# Editing a nanobody against Rhodospirillales dihydrofolate reductase

The site on dihydrofolate reductase from Rhodospirillales posed a mixed chemical problem: its strands and loops presented nonpolar side chains among glutamates and an arginine. A binder had to cover the nonpolar surface while leaving the charged groups either paired or in water. All structures and binding changes described here were computed rather than measured.

Target sequence: MLISLIVAAAANDVIGRDGQLPWHLPGDLRRFKQLTLGKPILMGRKTWESLPRRPLPGRDNLVISRGGMLGEHDGARWFTGLGAAVAWAQGSGAAELCVIGGAALFRETLPIADRLHLTRVESAVEGDTFMPPVGPDWAEVWSSAPLEENGLFYRYIDFEKAGG

Starting nanobody sequence: QVKLEESGGGLVQAGGSLRLSCAASGRTSGINVMGWFRQTPGKERELVAAISWSGGRTHYADSVKGRFTISRDNAKSTVYLQMNSLKPEDTAVYYCAAYDGERGTDYWGPGTQVTVSS

Predicted complex (target, then binder):
């Protein structure tokens, strides 16, 4: 099973402010849907709470939370840790697991991930939540031409783990 | 469907100026941003400047702000990069690129060499 990280980050690596994205990019939301539809998506509790719609339709929503009720509730599957969530996704026959945040989960999954789909917002943005450092084991394999929405320029960059 | 061709590259002394042009031909109706990238040997391509097709919004890399100006001529389907106060560090192959929002694909030109002598 492939493990992919999907993240939008500003030029200063900001990925969030006050529990929300600090931008509105409809084209990036369409790309996110294209990348994740029909696949399990894995997130932390804070990311789940930030979703505009819960669960996101057409995808198995997997949530990591240290507290609260485990199992199936609220249209999602709840786990206490990464290992149980990954095991569930493998046991379901999934070819790819999509990690969608937040920062703590990206930090925990970067060592075991195969792919990174980055949306680079080409401006520095104020925020309180940051993408963890992406180590030297990651190589850029594709980059899009620039796009613009709502006064912000952005582009897509795909990375793969070297040796993987 | 879309072809991008750069021109205007060459050799120039430090402190000098060059103007790059990128002509877009073919089916250009879906293009909403055009931009300039540059690449030195052994390094990744760097976004230098971009301009939106409608509204004329611009973006510049910090390394070129105040020295480079991107502009467009709608009638000619052409984007320009005016490069002033050139430095040896600006030496690179410069590529024009466009994203086609209707087709979800991008297009790249073959590149033009800019060399800034000290």
């Amino acid at each position: 099973m492939l493990i992919s990280l999907i993240v939008a980050a500003a030029a200063n690596d900001v990925i969030g402010r006050d529990g929300q994205l600090p931008w509105h990019l409809p084209g990036d939301l369409r790309r996110f849907k294209q990348l994740t539809l029909g696949k399990p998506i894995l997130m932390g509790r804070k990311t789940w709470e930030s979703l505009p719609r819960r669960p996101l339709p057409g995808r198995d929503n997997l949530v990591i939370s240290r507290g609260g009720m485990l199992g199936e509730h609220d249209g999602a599957r709840w786990f206490t840790g990464l290992g149980a969530a990954v095991a569930w996704a493998q046991g379901s026959g999934a070819a790819e697991l999509c990690v969608i945040g937040g920062a703590a989960l990206f930090r925990e999954t970067l060592p075991i991930a195969d792919r990174l789909h980055l949306t680079r917002v080409e401006s520095a943005v104020e925020g309180d939540t940051f993408m963890p450092p992406v180590g030297p084991d990651w190589a850029e394999v594709w980059s899009s031409a620039p796009l613009e929405e709502n006064g912000l320029f952005y582009r897509y960059i795909d990375f793969e783990k070297a040796g993987g | 469907q879309v072809k991008l061709e750069e021109s205007g590259g060459g050799l120039v002394q430090a402190g000098g100026s060059l103007r790059l042009s990128c002509a877009a031909s073919g089916r250009t109706s879906g293009i909403n941003v055009m931009g300039w990238f540059r690449q030195t040997p052994g390094k990744e391509r760097e976004l230098v400047a971009a301009i939106s097709w409608s509204g004329g919004r611009t973006h510049y890399a910090d390394s070129v702000k105040g020295r480079f100006t991107i502009s467009r001529d709608n009638a000619k389907s052409t984007v320009y990069l005016q490069m002033n106060s050139l430095k040896p560090e600006d030496t690179a192959v410069y590529y024009c690129a466009a994203y086609d929002g209707e087709r979800g694909t991008d297009y790249w030109g073959p590149g033009t060499q800019v060399t800034v002598s000290s």

Residues are numbered sequentially along each chain, not by an antibody convention. In the starting model, the nanobody's three binding loops (CDR1, CDR2 and CDR3) and part of its framework met the target around A145, P146, L147 and F153. Each candidate was made from, and compared with, the best design so far, called the template. All edits were in the binder.

## T58D

T58 in CDR2 only grazed target F153. The T58D variant was predicted to bind about as well as the template, which was retained. The aspartate made the same marginal contact, suggesting that the added charge lay too far out to matter.

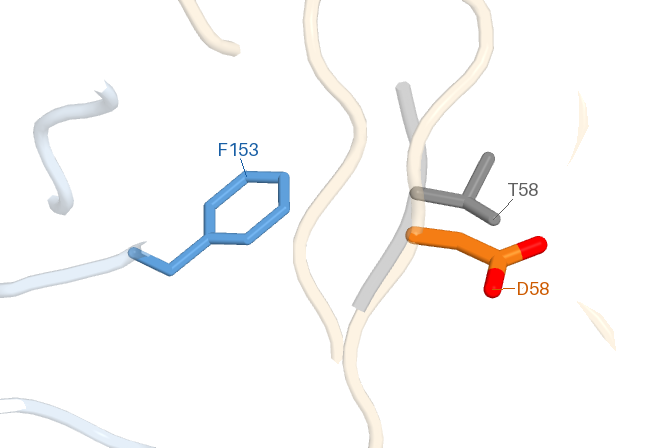
T58D beside target F153, with the old side chain in gray, the new one in orange and the target in blue. Only one of the repeated predictions is pictured each time, with dashes for its possible hydrogen bonds; the discussion ignores those that don't recur across predictions.

## S52Y/T58I/Y99L

The binder was altered by S52Y/T58I/Y99L. In CDR2, S52 had brushed target E148 and F153, and T58 only the latter, while Y99 in CDR3 had rested on target A145 and L147. The predicted grip loosened greatly. No reliable binding arrangement emerged, and the loss could not be assigned to any one edit.

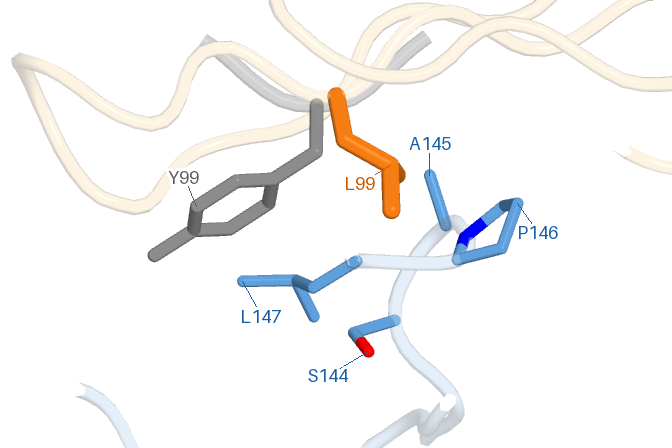
Y99L, overlaid on the template's pose, with target S144, A145, P146 and L147.

## H59K

H59 in CDR2 lay against target E122 and F153. After H59K, the binder showed a large loss in predicted affinity and could not be placed with confidence. Although lysine can pair with glutamate, its flexible chain was probably a poor substitute for a flat ring beside the target's phenylalanine.

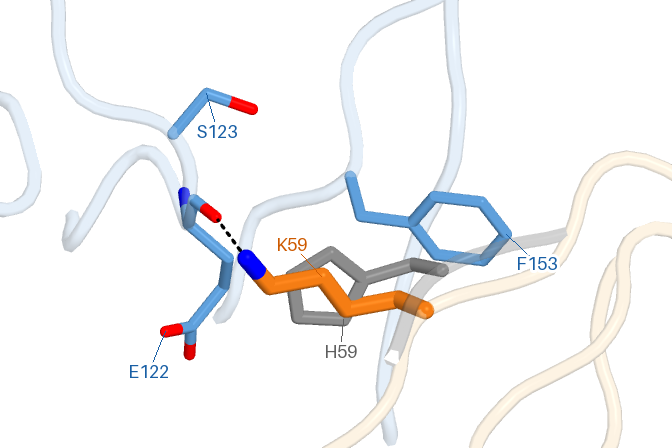
H59K with target E122, S123 and F153.

## A50V

A50 in CDR2 nestled against target P146 and F153. The A50V variant was expected to bind far less tightly than the template. Its contacts were uncertain, but so large a cost for two extra methyl groups suggested that there was little spare room against these rings.

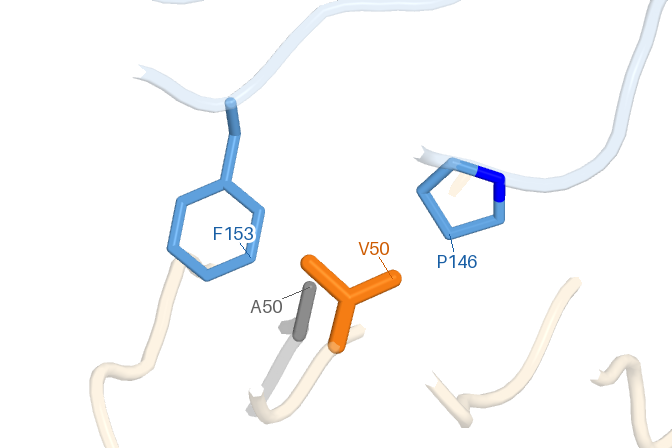
A50V with target P146 and F153.

## R57F

R57F replaced a CDR2 arginine that formed a salt bridge with target E148 and leaned on target F153. The modelled grip stayed about the same, and the edit was not kept. Phenylalanine contacted target E148, G151 and F153, so either this packing compensated for the salt bridge or the bridge had contributed little.

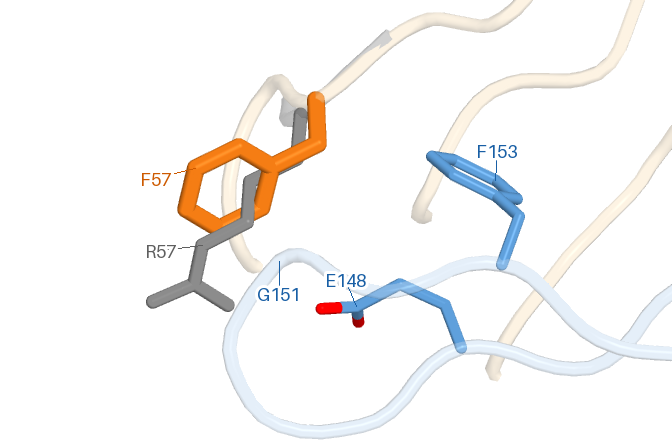
R57F with target E148, G151 and F153.

## S52D/R57G/D106T

This candidate changed S52, at the fringe of target E148 and F153; R57, which was paired with that glutamate; and D106 in CDR3, which hydrogen-bonded to the backbone of target A145. After S52D/R57G/D106T, predicted affinity fell sharply, leaving no dependable pose. Adding an acid and removing a base near target E148 may have caused repulsion, although the edits were not separated.

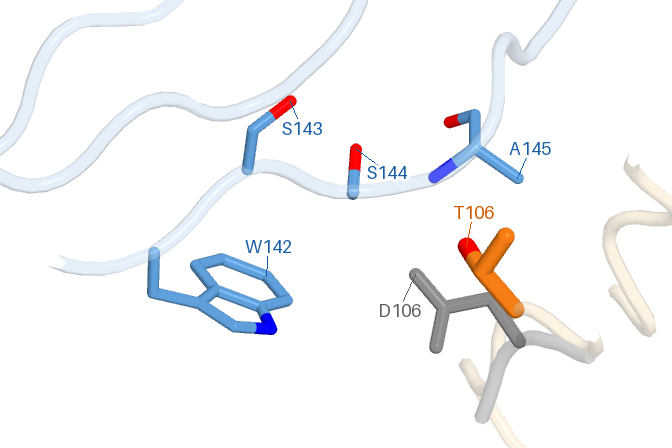
D106T, overlaid on the template's pose, with target W142, S143, S144 and A145.

## Y99P

Y99 in CDR3 contacted target A145 and L147. The Y99P variant was predicted to bind more tightly and became the template. Proline kept both contacts, while binder framework residue L47 gained packing against target P146 and R155. The smaller, more rigid residue may have let the nanobody settle more closely onto the site.

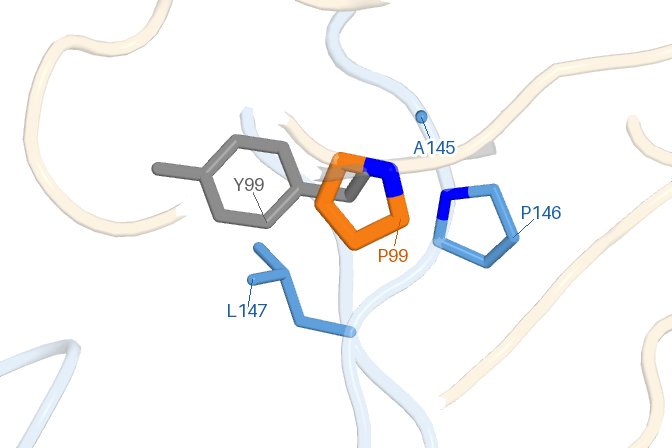
Y99P with target A145, P146 and L147.

## V33F

V33F enlarged a CDR1 residue that sat against target P146, L147 and F153. The computed grip became much weaker, and the binder's position was unresolved. Valine probably filled this nonpolar space already, leaving no room for an aromatic ring.

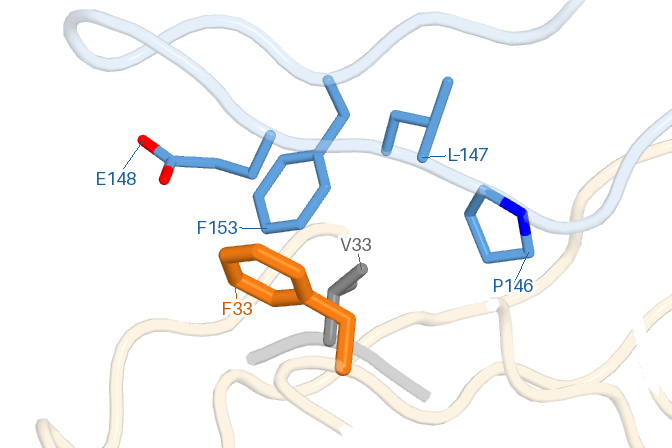
V33F with target P146, L147, E148 and F153.

## A50Y

Binder A50 still abutted target P146 and F153. After A50Y, predicted affinity dropped far below that of the template, and no trustworthy complex was obtained. Together with A50V, this pointed to a size limit that excluded both branched and aromatic side chains.

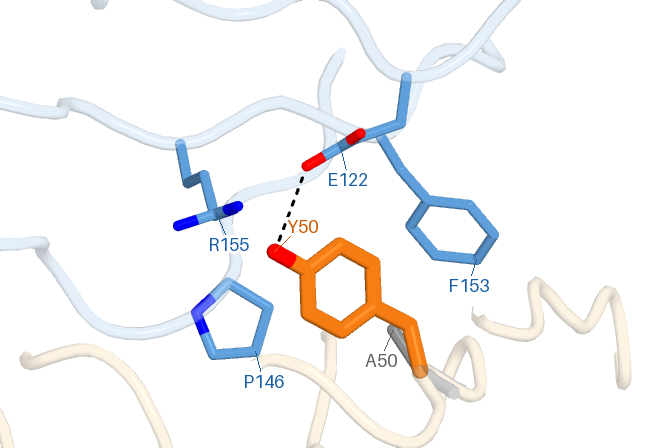
A50Y with target E122, P146, F153 and R155.

## R57Y/A98V/D106W

Binder R57 bridged to target E148 and touched target G151 and F153. In CDR3, A98 skimmed target A145, while D106 contacted target S144 and A145 and bonded to the latter's backbone. The R57Y/A98V/D106W variant was expected to bind much less tightly. Its pose was uncertain. Since position 57 had tolerated phenylalanine, the CDR3 edits were plausible causes, but neither was isolated.

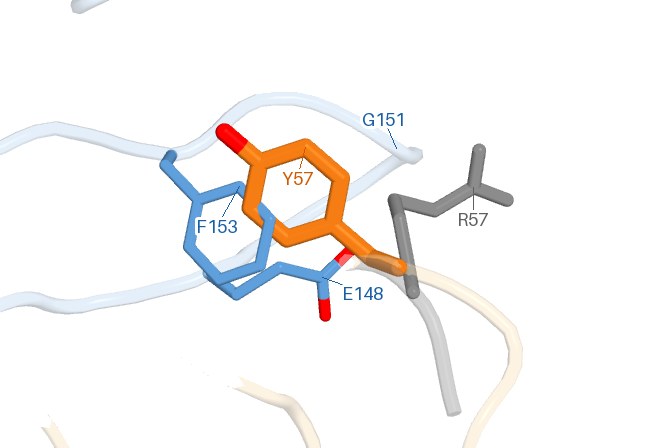
R57Y, overlaid on the template's pose, with target E148, G151 and F153.

## T58L

The binder was altered by T58L, where threonine had made glancing contact with target F153. Its predicted grip was essentially unchanged, so the template stood. Leucine remained peripheral. Binder S52 gained a hydrogen bond to target E148 and packing against target E148 and F153, while binder V33 lost contact with target L147. These shifts may have offset each other.

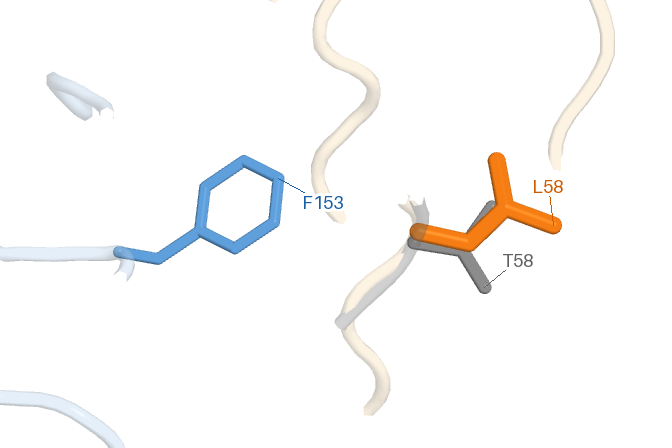
T58L with target F153.

## V33Y/S52N/A98S

Binder V33 lay against target P146, L147 and F153, whereas S52 and A98 only just reached target F153 and A145, respectively. After V33Y/S52N/A98S, the binder showed a large computed loss in affinity and no well-defined placement. Crowding by tyrosine would agree with V33F, though the other edits could have contributed.

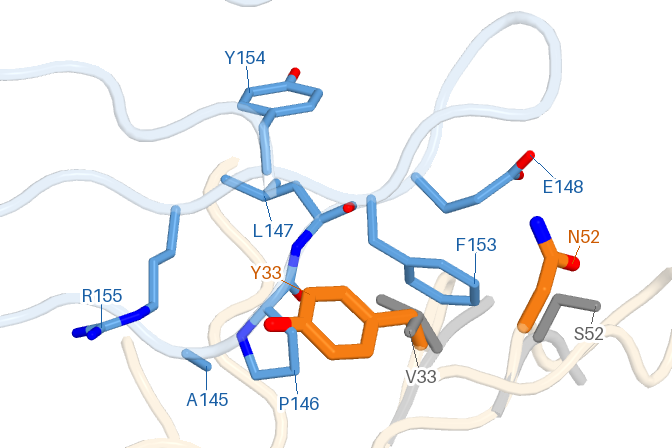
V33Y and S52N, overlaid on the template's pose, with target A145 to E148 and F153 to R155.

## R57N

R57 in CDR2 still held its salt bridge to target E148 and its contacts with target G151 and F153. The R57N variant was predicted to bind more tightly and was carried forward. Asparagine retained only the contact with target F153, and binder S52 now rested against target E148. The salt bridge thus appeared dispensable, and a shorter, neutral side chain may have allowed a better fit of the loop.

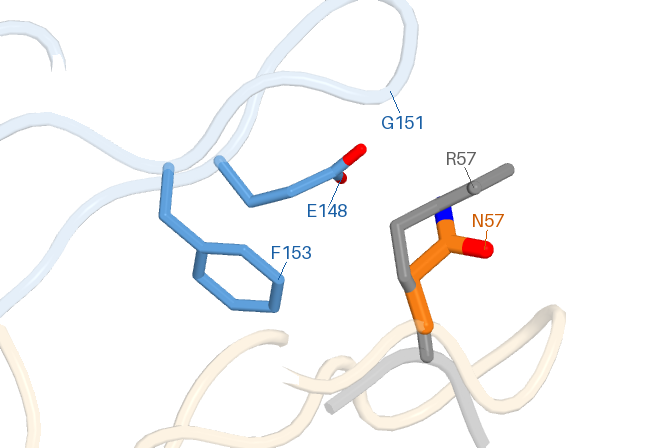
R57N with target E148, G151 and F153.

## H59W/G104L/D106I

The binder was altered by H59W/G104L/D106I. H59 had contacted target E122 and F153, G104 in CDR3 had grazed target W142, and D106 had touched target A145. H59 and D106 had also hydrogen-bonded to the target backbone at E122 and A145, respectively. The modelled grip loosened severely, with no credible pose remaining. Added bulk or lost hydrogen bonds could have been responsible.

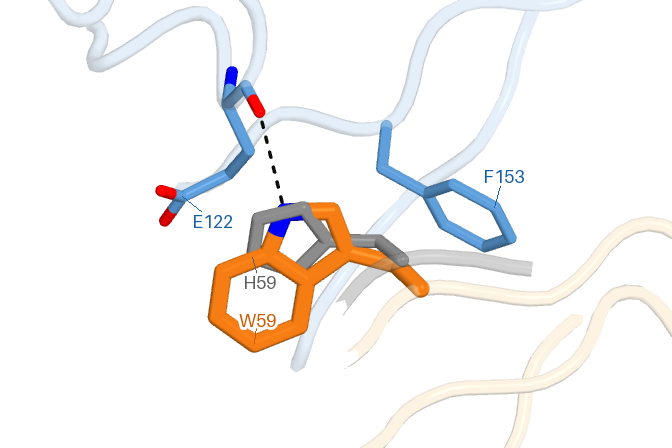
H59W with target E122 and F153.

## P99Y

P99 in CDR3 rested on target A145 and L147. After P99Y, which restored the starting residue, predicted affinity fell far below the template's. Tyrosine kept only the contact with target L147. Binder L47 lost target R155, and binder R103 lost both its packing against target W142 and its salt bridge with target D158. Proline therefore seemed to support contacts well beyond its own in this template.

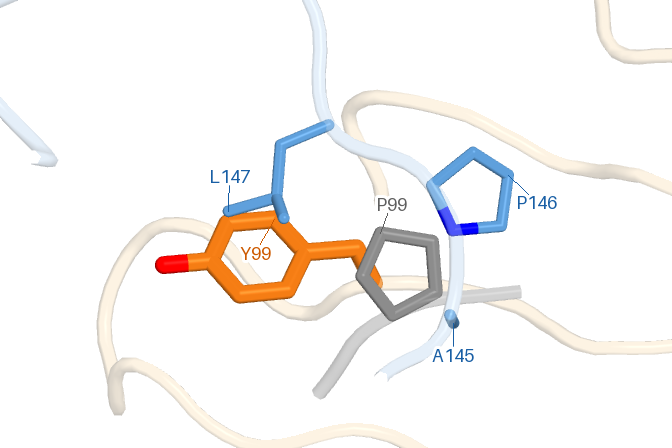
P99Y with target A145, P146 and L147.

## G35R/A50S/P99I

G35 in CDR1 lightly touched target P146, A50 met target P146 and F153, and P99 met target A145 and L147. The G35R/A50S/P99I variant was expected to bind far less tightly, and its contacts could not be established. Arginine may have been too large for the space left by glycine, but either accompanying edit could also have been costly.

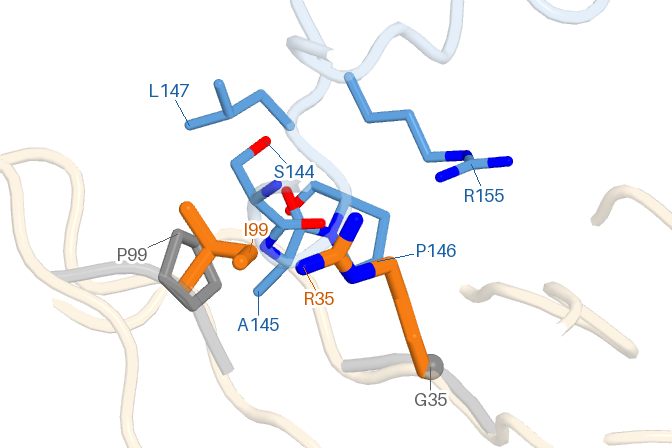
P99I and G35R, overlaid on the template's pose, with target S144 to L147 and R155.

## A98L/P99Y/D106S

CDR3 was altered by A98L/P99Y/D106S. A98 had brushed target A145, P99 had contacted target A145 and L147, and D106 had both touched target A145 and bonded to its backbone. The predicted grip tightened, and this candidate became the template.

Binder L98 remained marginal and Y99 touched target L147, while S106 kept the backbone hydrogen bond and lay against target S144 and A145. Binder N32 gained a hydrogen bond to the backbone of target E148, and framework W108 gained contact with target A145. Binder F37, L47 and R103 lost contacts with target A145, R155 and W142, respectively. Because P99Y alone had been strongly unfavorable in the same template, A98L, D106S or both apparently changed how the loop accommodated tyrosine.

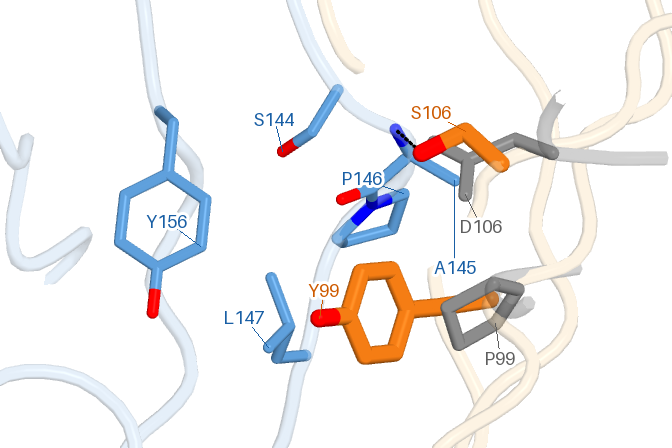
P99Y and D106S with target S144 to L147 and Y156.

## R57N/A98L/D106S and what the target favored

The best design overall carried R57N/A98L/D106S, with position 99 returned to tyrosine. It was predicted to bind far more tightly than the starting nanobody, and its interface was modelled with confidence.

Final sequence: QVKLEESGGGLVQAGGSLRLSCAASGRTSGINVMGWFRQTPGKERELVAAISWSGGNTHYADSVKGRFTISRDNAKSTVYLQMNSLKPEDTAVYYCALYDGERGTSYWGPGTQVTVSS

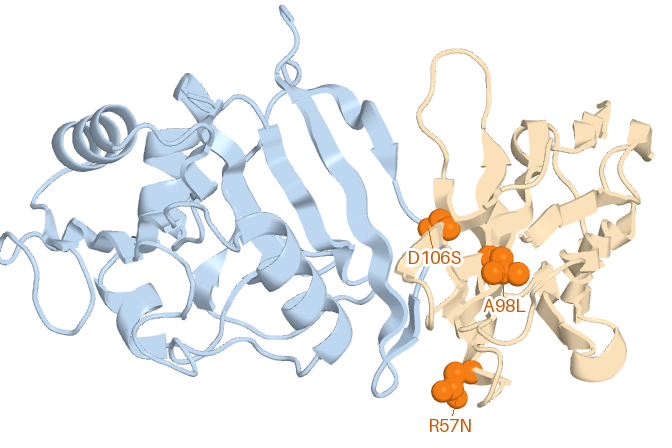
The whole final complex, with the target in pale blue, the binder in pale orange and the side chains that differ from the start as orange spheres.

The predictions favored compact nonpolar residues over target P146 and F153: valine at binder position 33 and alanine at 50, accompanied by framework F37 and L47. Histidine at 59 suited the surface formed by target E122 and F153. At 57, neutral asparagine was preferred to a salt-bridging arginine, whereas peripheral position 58 accepted acidic or nonpolar residues without benefit.

Along target S144 to L147, the favored binder offered A97, Y99, W108 and a small polar residue at 106 that hydrogen-bonded to the target backbone. Position 99 depended on its neighbors: proline was better alongside A98 and D106, but tyrosine served well with L98 and S106.

The predictions argued against added bulk at binder positions 33 and 50, and against lysine at 59. Large nonpolar residues at 106 were also suspect, although they appeared only in combination with other edits.